The binder covered a largely hydrophobic surface on the At1g61320/AtMIF1 LRR domain-containing protein from Nyssaceae. Helices rich in aromatic and leucine side chains lay beside a strand with backbone available for hydrogen bonding, and a loop bearing an arginine bordered the patch. The 65-residue minibinder met this surface with two helices and its N-terminal loop.

Target sequence: MPLRNVPRLSAVSFGGSYCEFLIQNFEQLSSYLSQLESLMLDFDYPNLVRYPNFPTLSNLRQLELKVYVHYGDSLFYCTSLIKASPLLYKFVLQLLWSENPLGRNRRIQKVKTHPYCCLKVVELIGFVGCATDIGLAKYLLKNASSLEKIIIKPLPRMDCMKLEKVTARERARQLRADLPPGAELVIL

Starting binder: MYVNFEPPDEEPGPDAAALLERLRVRRRAWARENGLPGDIDEEVEEALRHLAIFFVALAEQARRR

Modelled complex:
Amino acid sequence: MPLRNVPRLSAVSFGGSYCEFLIQNFEQLSSYLSQLESLMLDFDYPNLVRYPNFPTLSNLRQLELKVYVHYGDSLFYCTSLIKASPLLYKFVLQLLWSENPLGRNRRIQKVKTHPYCCLKVVELIGFVGCATDIGLAKYLLKNASSLEKIIIKPLPRMDCMKLEKVTARERARQLRADLPPGAELVIL
Amino acid sequence: MYVNFEPPDEEPGPDAAALLERLRVRRRAWARENGLPGDIDEEVEEALRHLAIFFVALAEQARRR
């Protein structure tokens, strides 16, 4: 077992109802939240796009979101959290699809352009290549001018999707056309 | 439901108790805004206590730097 140097309270993971209570109290916790360097939020239930204000997370360097996607129609709140984190260099999004993401209505996402000057690594886990997730991916590729790497872990083909061959992986390959100069696309 | 620290069973210190009271006030206001009962059940109270203890500890660690 490796040595444990110093406990880092600057890195925290919240899941379930703790995520919801944290978000409901973001404003009151803003002075504390600004001290975090790493934050992981694991949402057990549908996306809560109604949490409107995010304090500046002045020291956040790594953000991981694990989201349970029921309607697959909006990941807009992800851009708000990333915007709140000016020093963020790594963003990880894990998508857990509750139903067939390819057969559902889509929402038109209107997302204001924002330069993400420090964002260097993006990882999308559970990628399927529908309008929702590929739209977010293309937005980040367009707006993260210093991006060095985007890592796509395609959703494994399930029995209910067997007829669609290697579609998630192939859809991920289309992101190559949107890569900023010097960035690498890694498909796992 | 989880968080990556082990909250203590002890009473919160003065700073955490003060933050906890602010979180309770906000939770009651939130309930009123959403047409819900203002009472804070045991599960919510425990979660707010854990948040208060964690963030006060985080602030104390930051001050030592």
């Amino acid at each position: 077992m490796p040595l444990r140097n110093v406990p880092r309270l600057s890195a925290v993971s919240f899941g379930g109802s703790y995520c919801e209570f944290l978000i409901q109290n973001f404003e009151q916790l803003s002075s504390y939240l600004s001290q975090l360097e790493s934050l992981m939020l694991d949402f057990d239930y549908p996306n809560l796009v109604r949490y409107p204000n995010f304090p500046t997370l002045s020291n956040l360097r790594q953000l991981e979101l694990k989201v349970y996607v029921h309607y697959g129609d909006s990941l807009f709140y992800c851009t708000s959290l990333i915007k709140a984190s000016p020093l963020l260099y790594k963003f990880v999004l894990q998508l857990l699809w509750s139903e067939n993401p390819l057969g559902r209505n889509r929402r038109i996402q209107k997302v204001k352009t924002h330069p993400y000057c420090c964002l260097k690594v993006v990882e999308l886990i559970g990628f399927v290549g529908c309008a929702t997730d590929i739209g977010l991916a293309k937005y980040l590729l367009k707006n993260a001018s210093s991006l060095e790497k985007i890592i796509i872990k395609p959703l494994p083909r399930m029995d209910c999707m067997k007829l669609e061959k290697v579609t998630a992986r192939e859809r991920a390959r289309q992101l190559r056309a949107d890569l900023p100069p010097g960035a690498e696309l890694v498909i796992l | 439901m989880y968080v990556n620290f082990e909250p203590p069973d002890e009473e919160p210190g003065p700073d955490a108790a003060a933050l906890l009271e602010r979180l309770r006030v906000r939770r009651r206001a939130w309930a009123r805004e959403n047409g819900l009962p203002g009472d804070i059940d045991e599960e919510v109270e425990e979660a707010l206590r854990h948040l208060a203890i964690f963030f006060v500890a985080l602030a104390e660690q930051a001050r030592r730097r």

All structures were computed rather than measured, and each change in binding reflects how a structure prediction model rated the variant's interface. Each trial was built on and compared with the parent, meaning the best design up to that point.

## Trial 1: Phe55Tyr

Phe55, in the binder's second helix, sat among target Phe14, Leu22, Leu29, Tyr32 and Leu33. When Phe55Tyr was introduced into the parent, predicted binding declined sharply. The variant could not be placed reliably on the target. The added hydroxyl was probably costly to bury in such a greasy pocket.

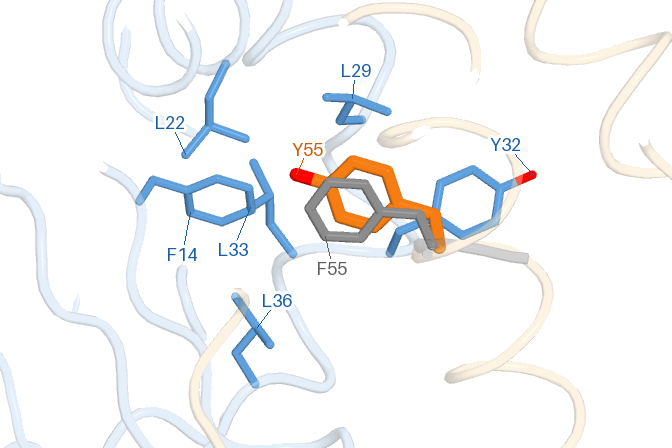
Phe55Tyr overlaid on the parent's pose, with the old side chain gray, the new one orange, and target Phe14, Leu22, Leu29, Tyr32, Leu33 and Leu36 blue. In every panel, a dashed line is a polar contact in that particular model; a bond that most other predictions lack is treated as absent in the text.

## Trial 2: Asn4Asp

Asn4, in the binder's N-terminal loop, touched target Val12 and hydrogen-bonded to the backbone of Ala11 and Ser13. Asn4Asp was predicted to leave the design about as good a binder as the parent. Aspartate lost the Ala11 bond but kept the backbone pairing with Ser13 and bonded further to that serine, apparently an even trade.

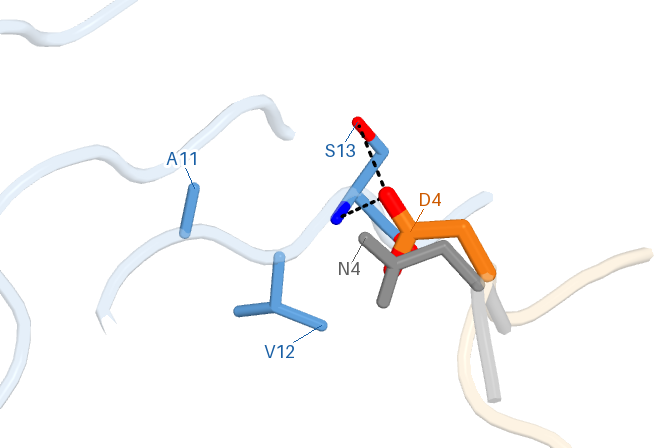
Asn4Asp beside target Ala11, Val12 and Ser13.

## Trial 3: Met1Tyr+Arg27Leu+Val44Ile

The binder's terminal Met1 lay against target Tyr18, its first-helix Arg27 hydrogen-bonded to target Gln24, and its second-helix Val44 touched target Phe21. Once all three substitutions were in the sequence, expected affinity was much lower. No dependable model of the complex emerged. Leucine cannot make arginine's hydrogen bond, but any of the three could have been responsible.

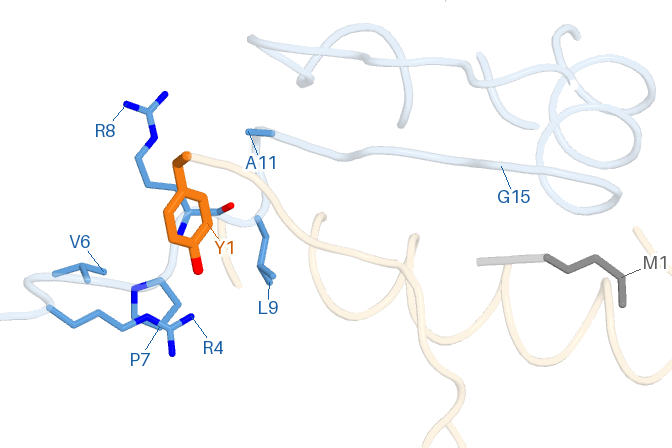
Met1Tyr overlaid on the parent's pose, near target residues including Pro7, Arg8, Leu9 and Ala11.

## Trial 4: Gln61Pro

Gln61, late in the binder's second helix, touched target Leu9 and hydrogen-bonded to its backbone. Gln61Pro did not appreciably alter the binder's computed affinity. Proline made no lasting contact, and the binder shifted, bringing its Tyr2 against target Ala11, Val12 and Ser38. Proline may have been tolerable because little helix remained beyond it.

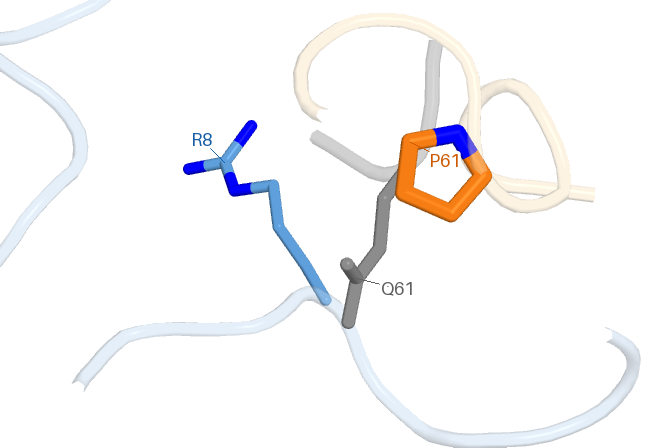
Gln61Pro near target Arg8, with the parent overlaid on the new pose.

## Trial 5: Arg26Pro

Arg26, within the binder's first helix, rested on target Gln28. The Arg26Pro variant was predicted to bind less tightly than the parent. Its position on the target was uncertain. Proline lacks the backbone NH that a helix relies on, so here it probably distorted a segment that carried other contacts too.

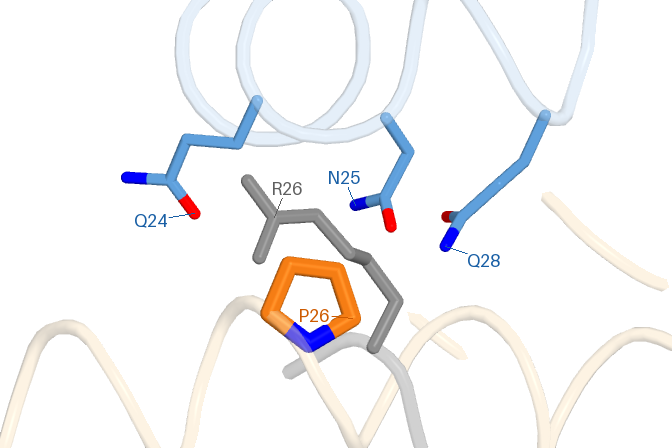
Arg26Pro with target Gln24, Asn25 and Gln28.

## Trial 6: Ala57Arg

Ala57, in the binder's second helix, only grazed target Leu9. When Ala57Arg was introduced, modelled binding held roughly steady. The binder shifted, and its Tyr2 and Leu51 left target Phe14. Arginine found no regular partner and presumably extended into solvent.

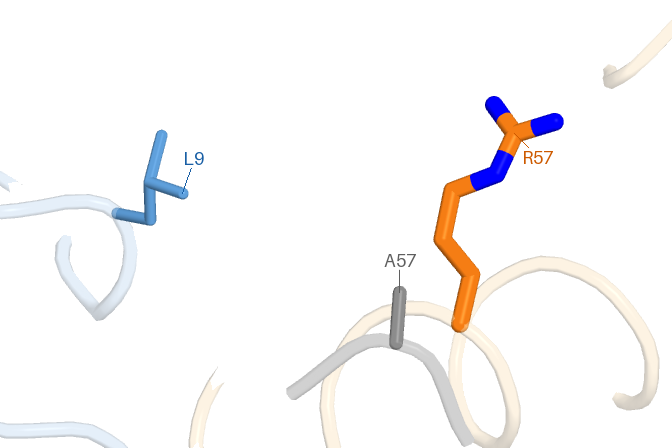
Ala57Arg near target Leu9.

## Trial 7: Tyr2Glu

Tyr2, in the binder's N-terminal loop, contacted target Phe14, Gly15 and Asp42, hydrogen-bonding to the latter two. Against the parent, Tyr2Glu was predicted to leave binding essentially unchanged. In a shifted pose, glutamate touched only target Ala11, while binder Met1 paired with the Ala11 backbone and binder Val3 reached target Leu9. The loop seemed able to compensate by settling elsewhere.

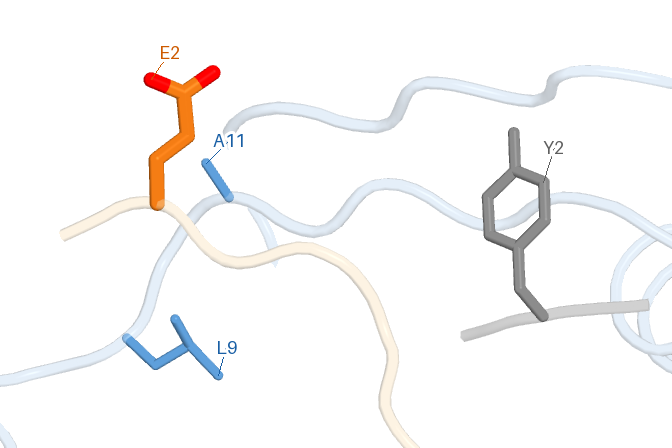
Tyr2Glu with target Leu9 and Ala11, the parent overlaid on the new pose.

## Trial 8: Tyr2Asn

The same binder tyrosine, lying against target Phe14, Gly15 and Asp42, became asparagine. With Tyr2Asn in the sequence, expected affinity was about the same. The pose moved again: asparagine touched target Ala11, and binder Val3 formed backbone hydrogen bonds with target Ala11 and Ser13. Main-chain pairing may have made up for the missing ring.

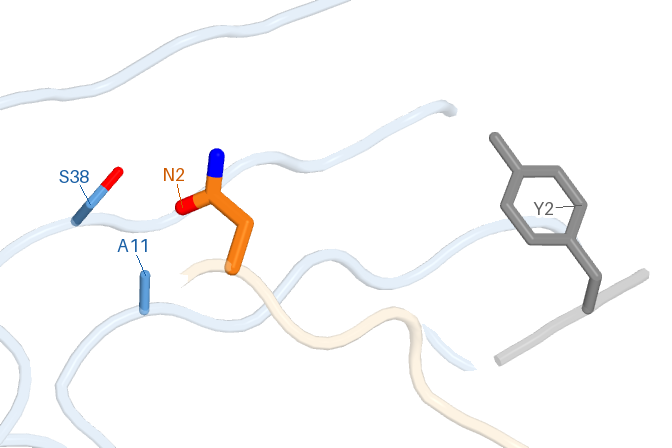
Tyr2Asn with target Ala11 and Ser38, the parent overlaid on the new pose.

## Trial 9: Ala31Asn

Ala31, in the binder's first helix, had no consistent contact with the target. Ala31Asn increased predicted affinity, and the variant became the parent. Asparagine also stayed clear of the target, but the pose shifted, moving binder Tyr2 from target Phe14 to Ala11, Val12 and Ser38. Similar shifts had accompanied neutral trials, so the contacts did not explain the gain.

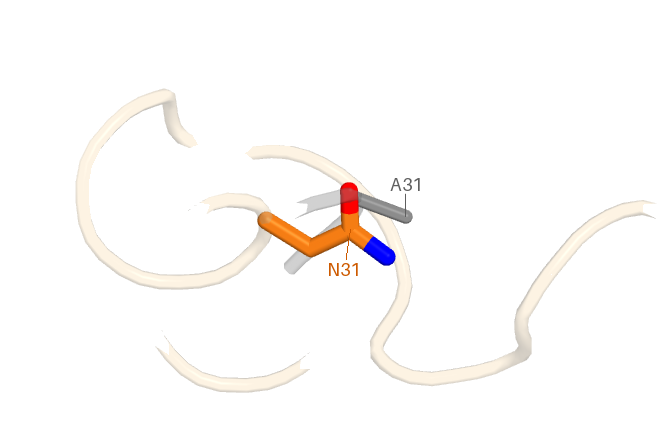
Ala31Asn, with no target residue near enough to be drawn.

## Trial 10: Arg26Asn+Val44Leu+Gln61Tyr

On the binder's helices, Arg26 touched target Gln28 and Val44 touched target Phe21. Binder Gln61 now lay against target Arg8 and hydrogen-bonded to the backbone of Val6, Pro7 and Leu9. The triple variant was predicted to bind far less tightly than the parent. Asn26 and Leu44 kept their partners, while Tyr61 touched only target Leu9. The lost hydrogen bonds or asparagine's weak helix preference may have contributed, but nothing was isolated, and Gln61 had been replaceable in the starting design.

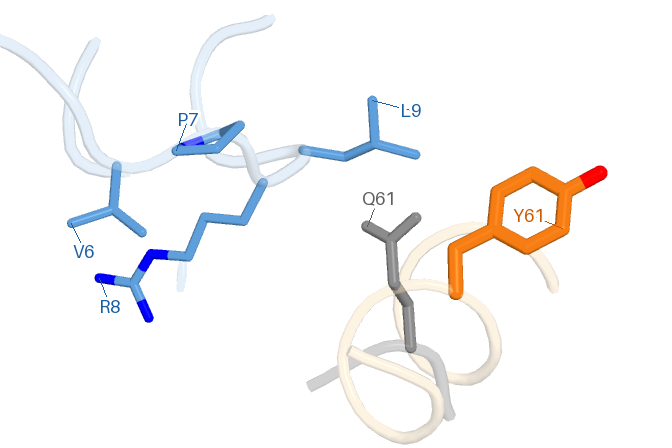
Gln61Tyr beside target Val6, Pro7, Arg8 and Leu9.

## Trial 11: Glu10Trp

Glu10, in the loop before the binder's first helix, had no regular partner on the target. When Glu10Trp was introduced, computed binding fell steeply. Tryptophan found no partner either. Binder Leu51 regained target Phe14, but binder Tyr2 lost target Ala11, Val12 and Ser13, suggesting that the bulky ring unsettled the loop's fit along the strand.

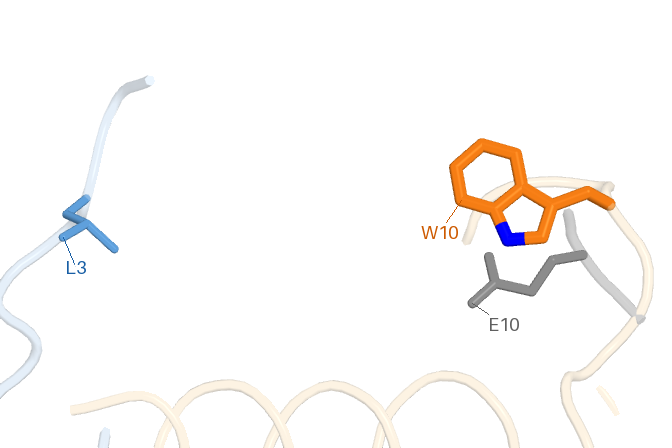
Glu10Trp with target Leu3.

## Trial 12: Arg65Gln

Arg65, the binder's C-terminal residue, sat close to target Arg8, putting two positive charges together. Arg65Gln was predicted to make a better binder than the parent and was carried forward with Ala31Asn. Glutamine rested against Arg8 and hydrogen-bonded to it, probably turning a repulsion into a favorable polar contact.

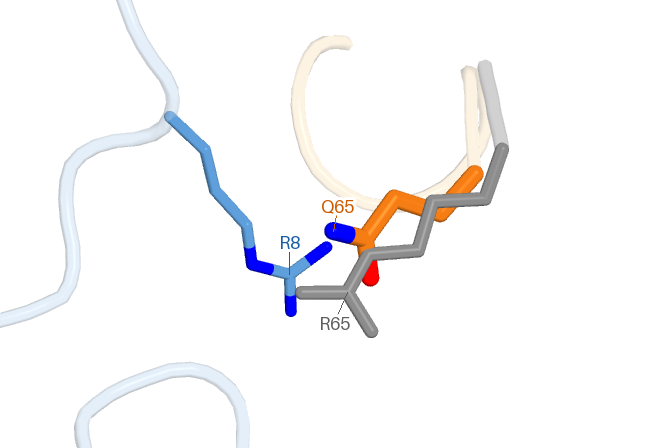
Arg65Gln beside target Arg8.

## Trial 13: Phe5Arg+Pro7Arg+Leu48Met

In the binder's N-terminal loop, Phe5 paired with the backbone of target Ser13 and touched Phe14 and Tyr18. Binder Pro7 also met Tyr18, and second-helix Leu48 brushed target Asn25. Once the three substitutions were in place, predicted affinity was far lower. No reliable bound arrangement was found. Placing two charges against aromatic surface was a plausible cause, though their effect could not be separated from that of Leu48Met.

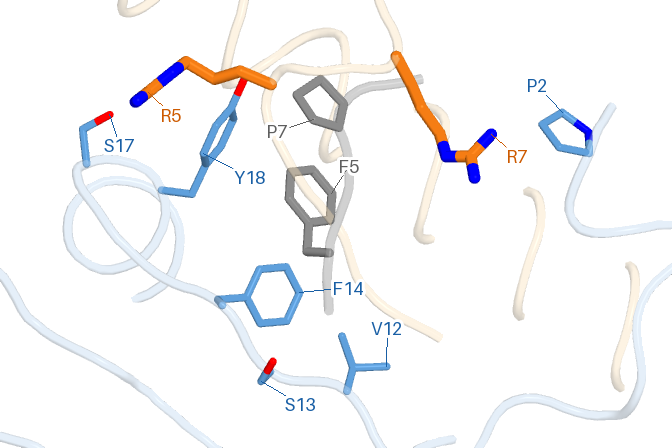
Phe5Arg and Pro7Arg overlaid on the parent's pose, near target residues including Ser13, Phe14 and Tyr18.

## Trial 14: Gln65Leu

The binder's terminal Gln65 touched and hydrogen-bonded to target Arg8. Gln65Leu decreased modelled affinity. Leucine hardly reached Arg8 and offered no side-chain hydrogen bond. Since leucine is also uncharged, glutamine's advantage probably involved its polar contact as well as relief from repulsion.

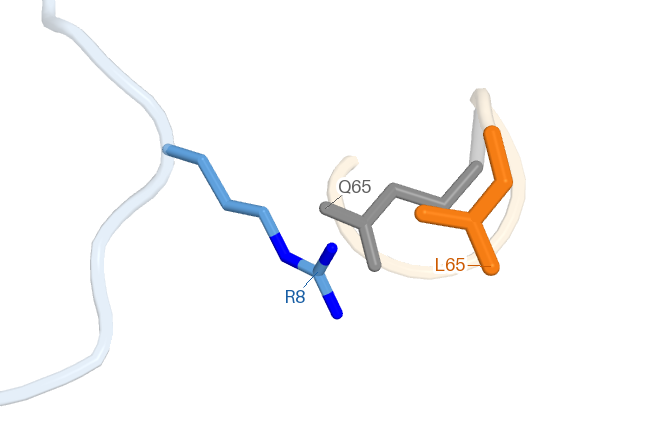
Gln65Leu beside target Arg8.

## Trial 15: Leu23Val

Leu23, in the binder's first helix, nestled against target Asn25, Gln28 and Leu29. The Leu23Val variant was expected to bind less tightly than the parent. Valine kept the two polar neighbors but lost Leu29. It was probably too short to complete that hydrophobic contact, and its beta branching suits a helix less well.

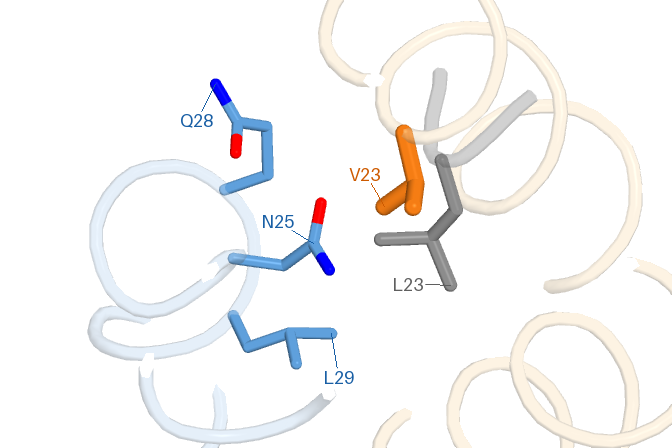
Leu23Val with target Asn25, Gln28 and Leu29.

## Trial 16: Met1Pro+Tyr2Phe+Ile53Val

Binder Met1 skimmed target Ala11, while binder Tyr2 lay across the target's strands at Ala11, Val12, Ser13, Ser38, Leu39 and Met40. Ile53, in the binder's second helix, had no lasting target contact. When the three substitutions were introduced, predicted binding improved, and all were kept. Phe2 retained the tyrosine's neighbors and added target Glu64, Pro1 still only skimmed Ala11, and Val53 stayed off the interface. Binder Asn4 lost a hydrogen bond to target Ser13. A ring without the hydroxyl may have fitted the strands better, but no single substitution could be credited.

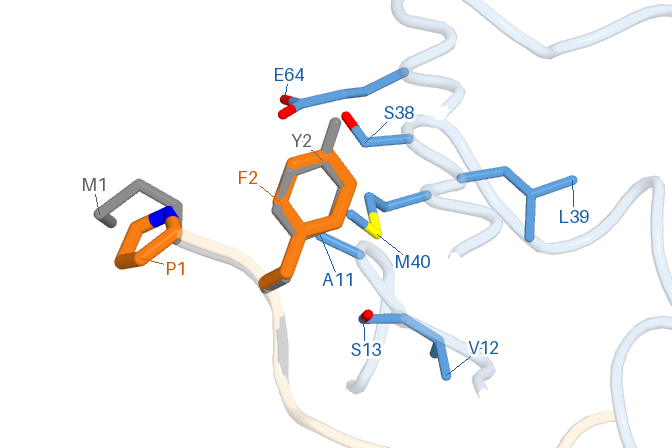
Tyr2Phe and Met1Pro with target Ala11, Val12, Ser13, Ser38, Leu39, Met40 and Glu64.

## Trial 17: Leu58Arg

Leu58, in the binder's second helix, contacted target Leu9, Gln35 and Leu36. Leu58Arg was predicted to leave the design a poorer binder than the parent. Arginine touched target Val6 and Leu9 and bonded to the backbone of target Pro7, but gave up Gln35 and Leu36. Binder Gln61 also lost its bond to Leu9. The new hydrogen bond apparently did not repay these losses.

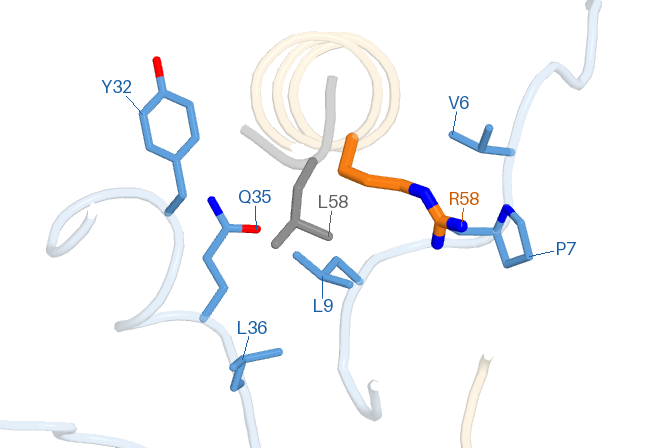
Leu58Arg with target Val6, Pro7, Leu9, Tyr32, Gln35 and Leu36.

## The final design and what the target favored

The best design came from trial 16 and carried Met1Pro+Tyr2Phe+Ala31Asn+Ile53Val+Arg65Gln. It was predicted to bind far better than the starting binder, with a confidently modelled interface.

Final binder: PFVNFEPPDEEPGPDAAALLERLRVRRRAWNRENGLPGDIDEEVEEALRHLAVFFVALAEQARRQ

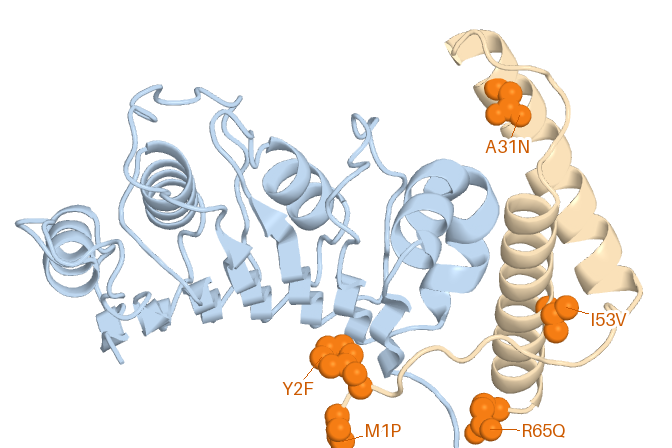
The final complex, with the target pale blue, the binder pale orange, and side chains that differ from the start as orange spheres.

The predictions favored a hydrophobic center, with binder Phe55 in the pocket around target Phe14 and Leu29, binder Leu23 long enough to reach Leu29, and binder Leu58 between target Leu9 and Leu36. The binder's Val44, Ala47, His50 and Leu51 covered target Tyr18 and Phe21, though none was tested alone.

Along the target's strand, the favored design paired the backbone of its Val3 and Phe5 with target Ala11 and Ser13. Binder position 2 ended as phenylalanine, although it had accepted polar residues in the starting design. Near target Arg8, the predictions preferred neutral, polar glutamine at binder position 65 over arginine or leucine. They also preferred Asn31 in the binder, for reasons that remained unclear.

They disfavored a hydroxyl at binder position 55, a shorter side chain at 23, arginine at 58, proline within the helix at 26 and tryptophan at 10. Arginines at binder positions 5 and 7 also looked risky, though that evidence came only from a combined trial.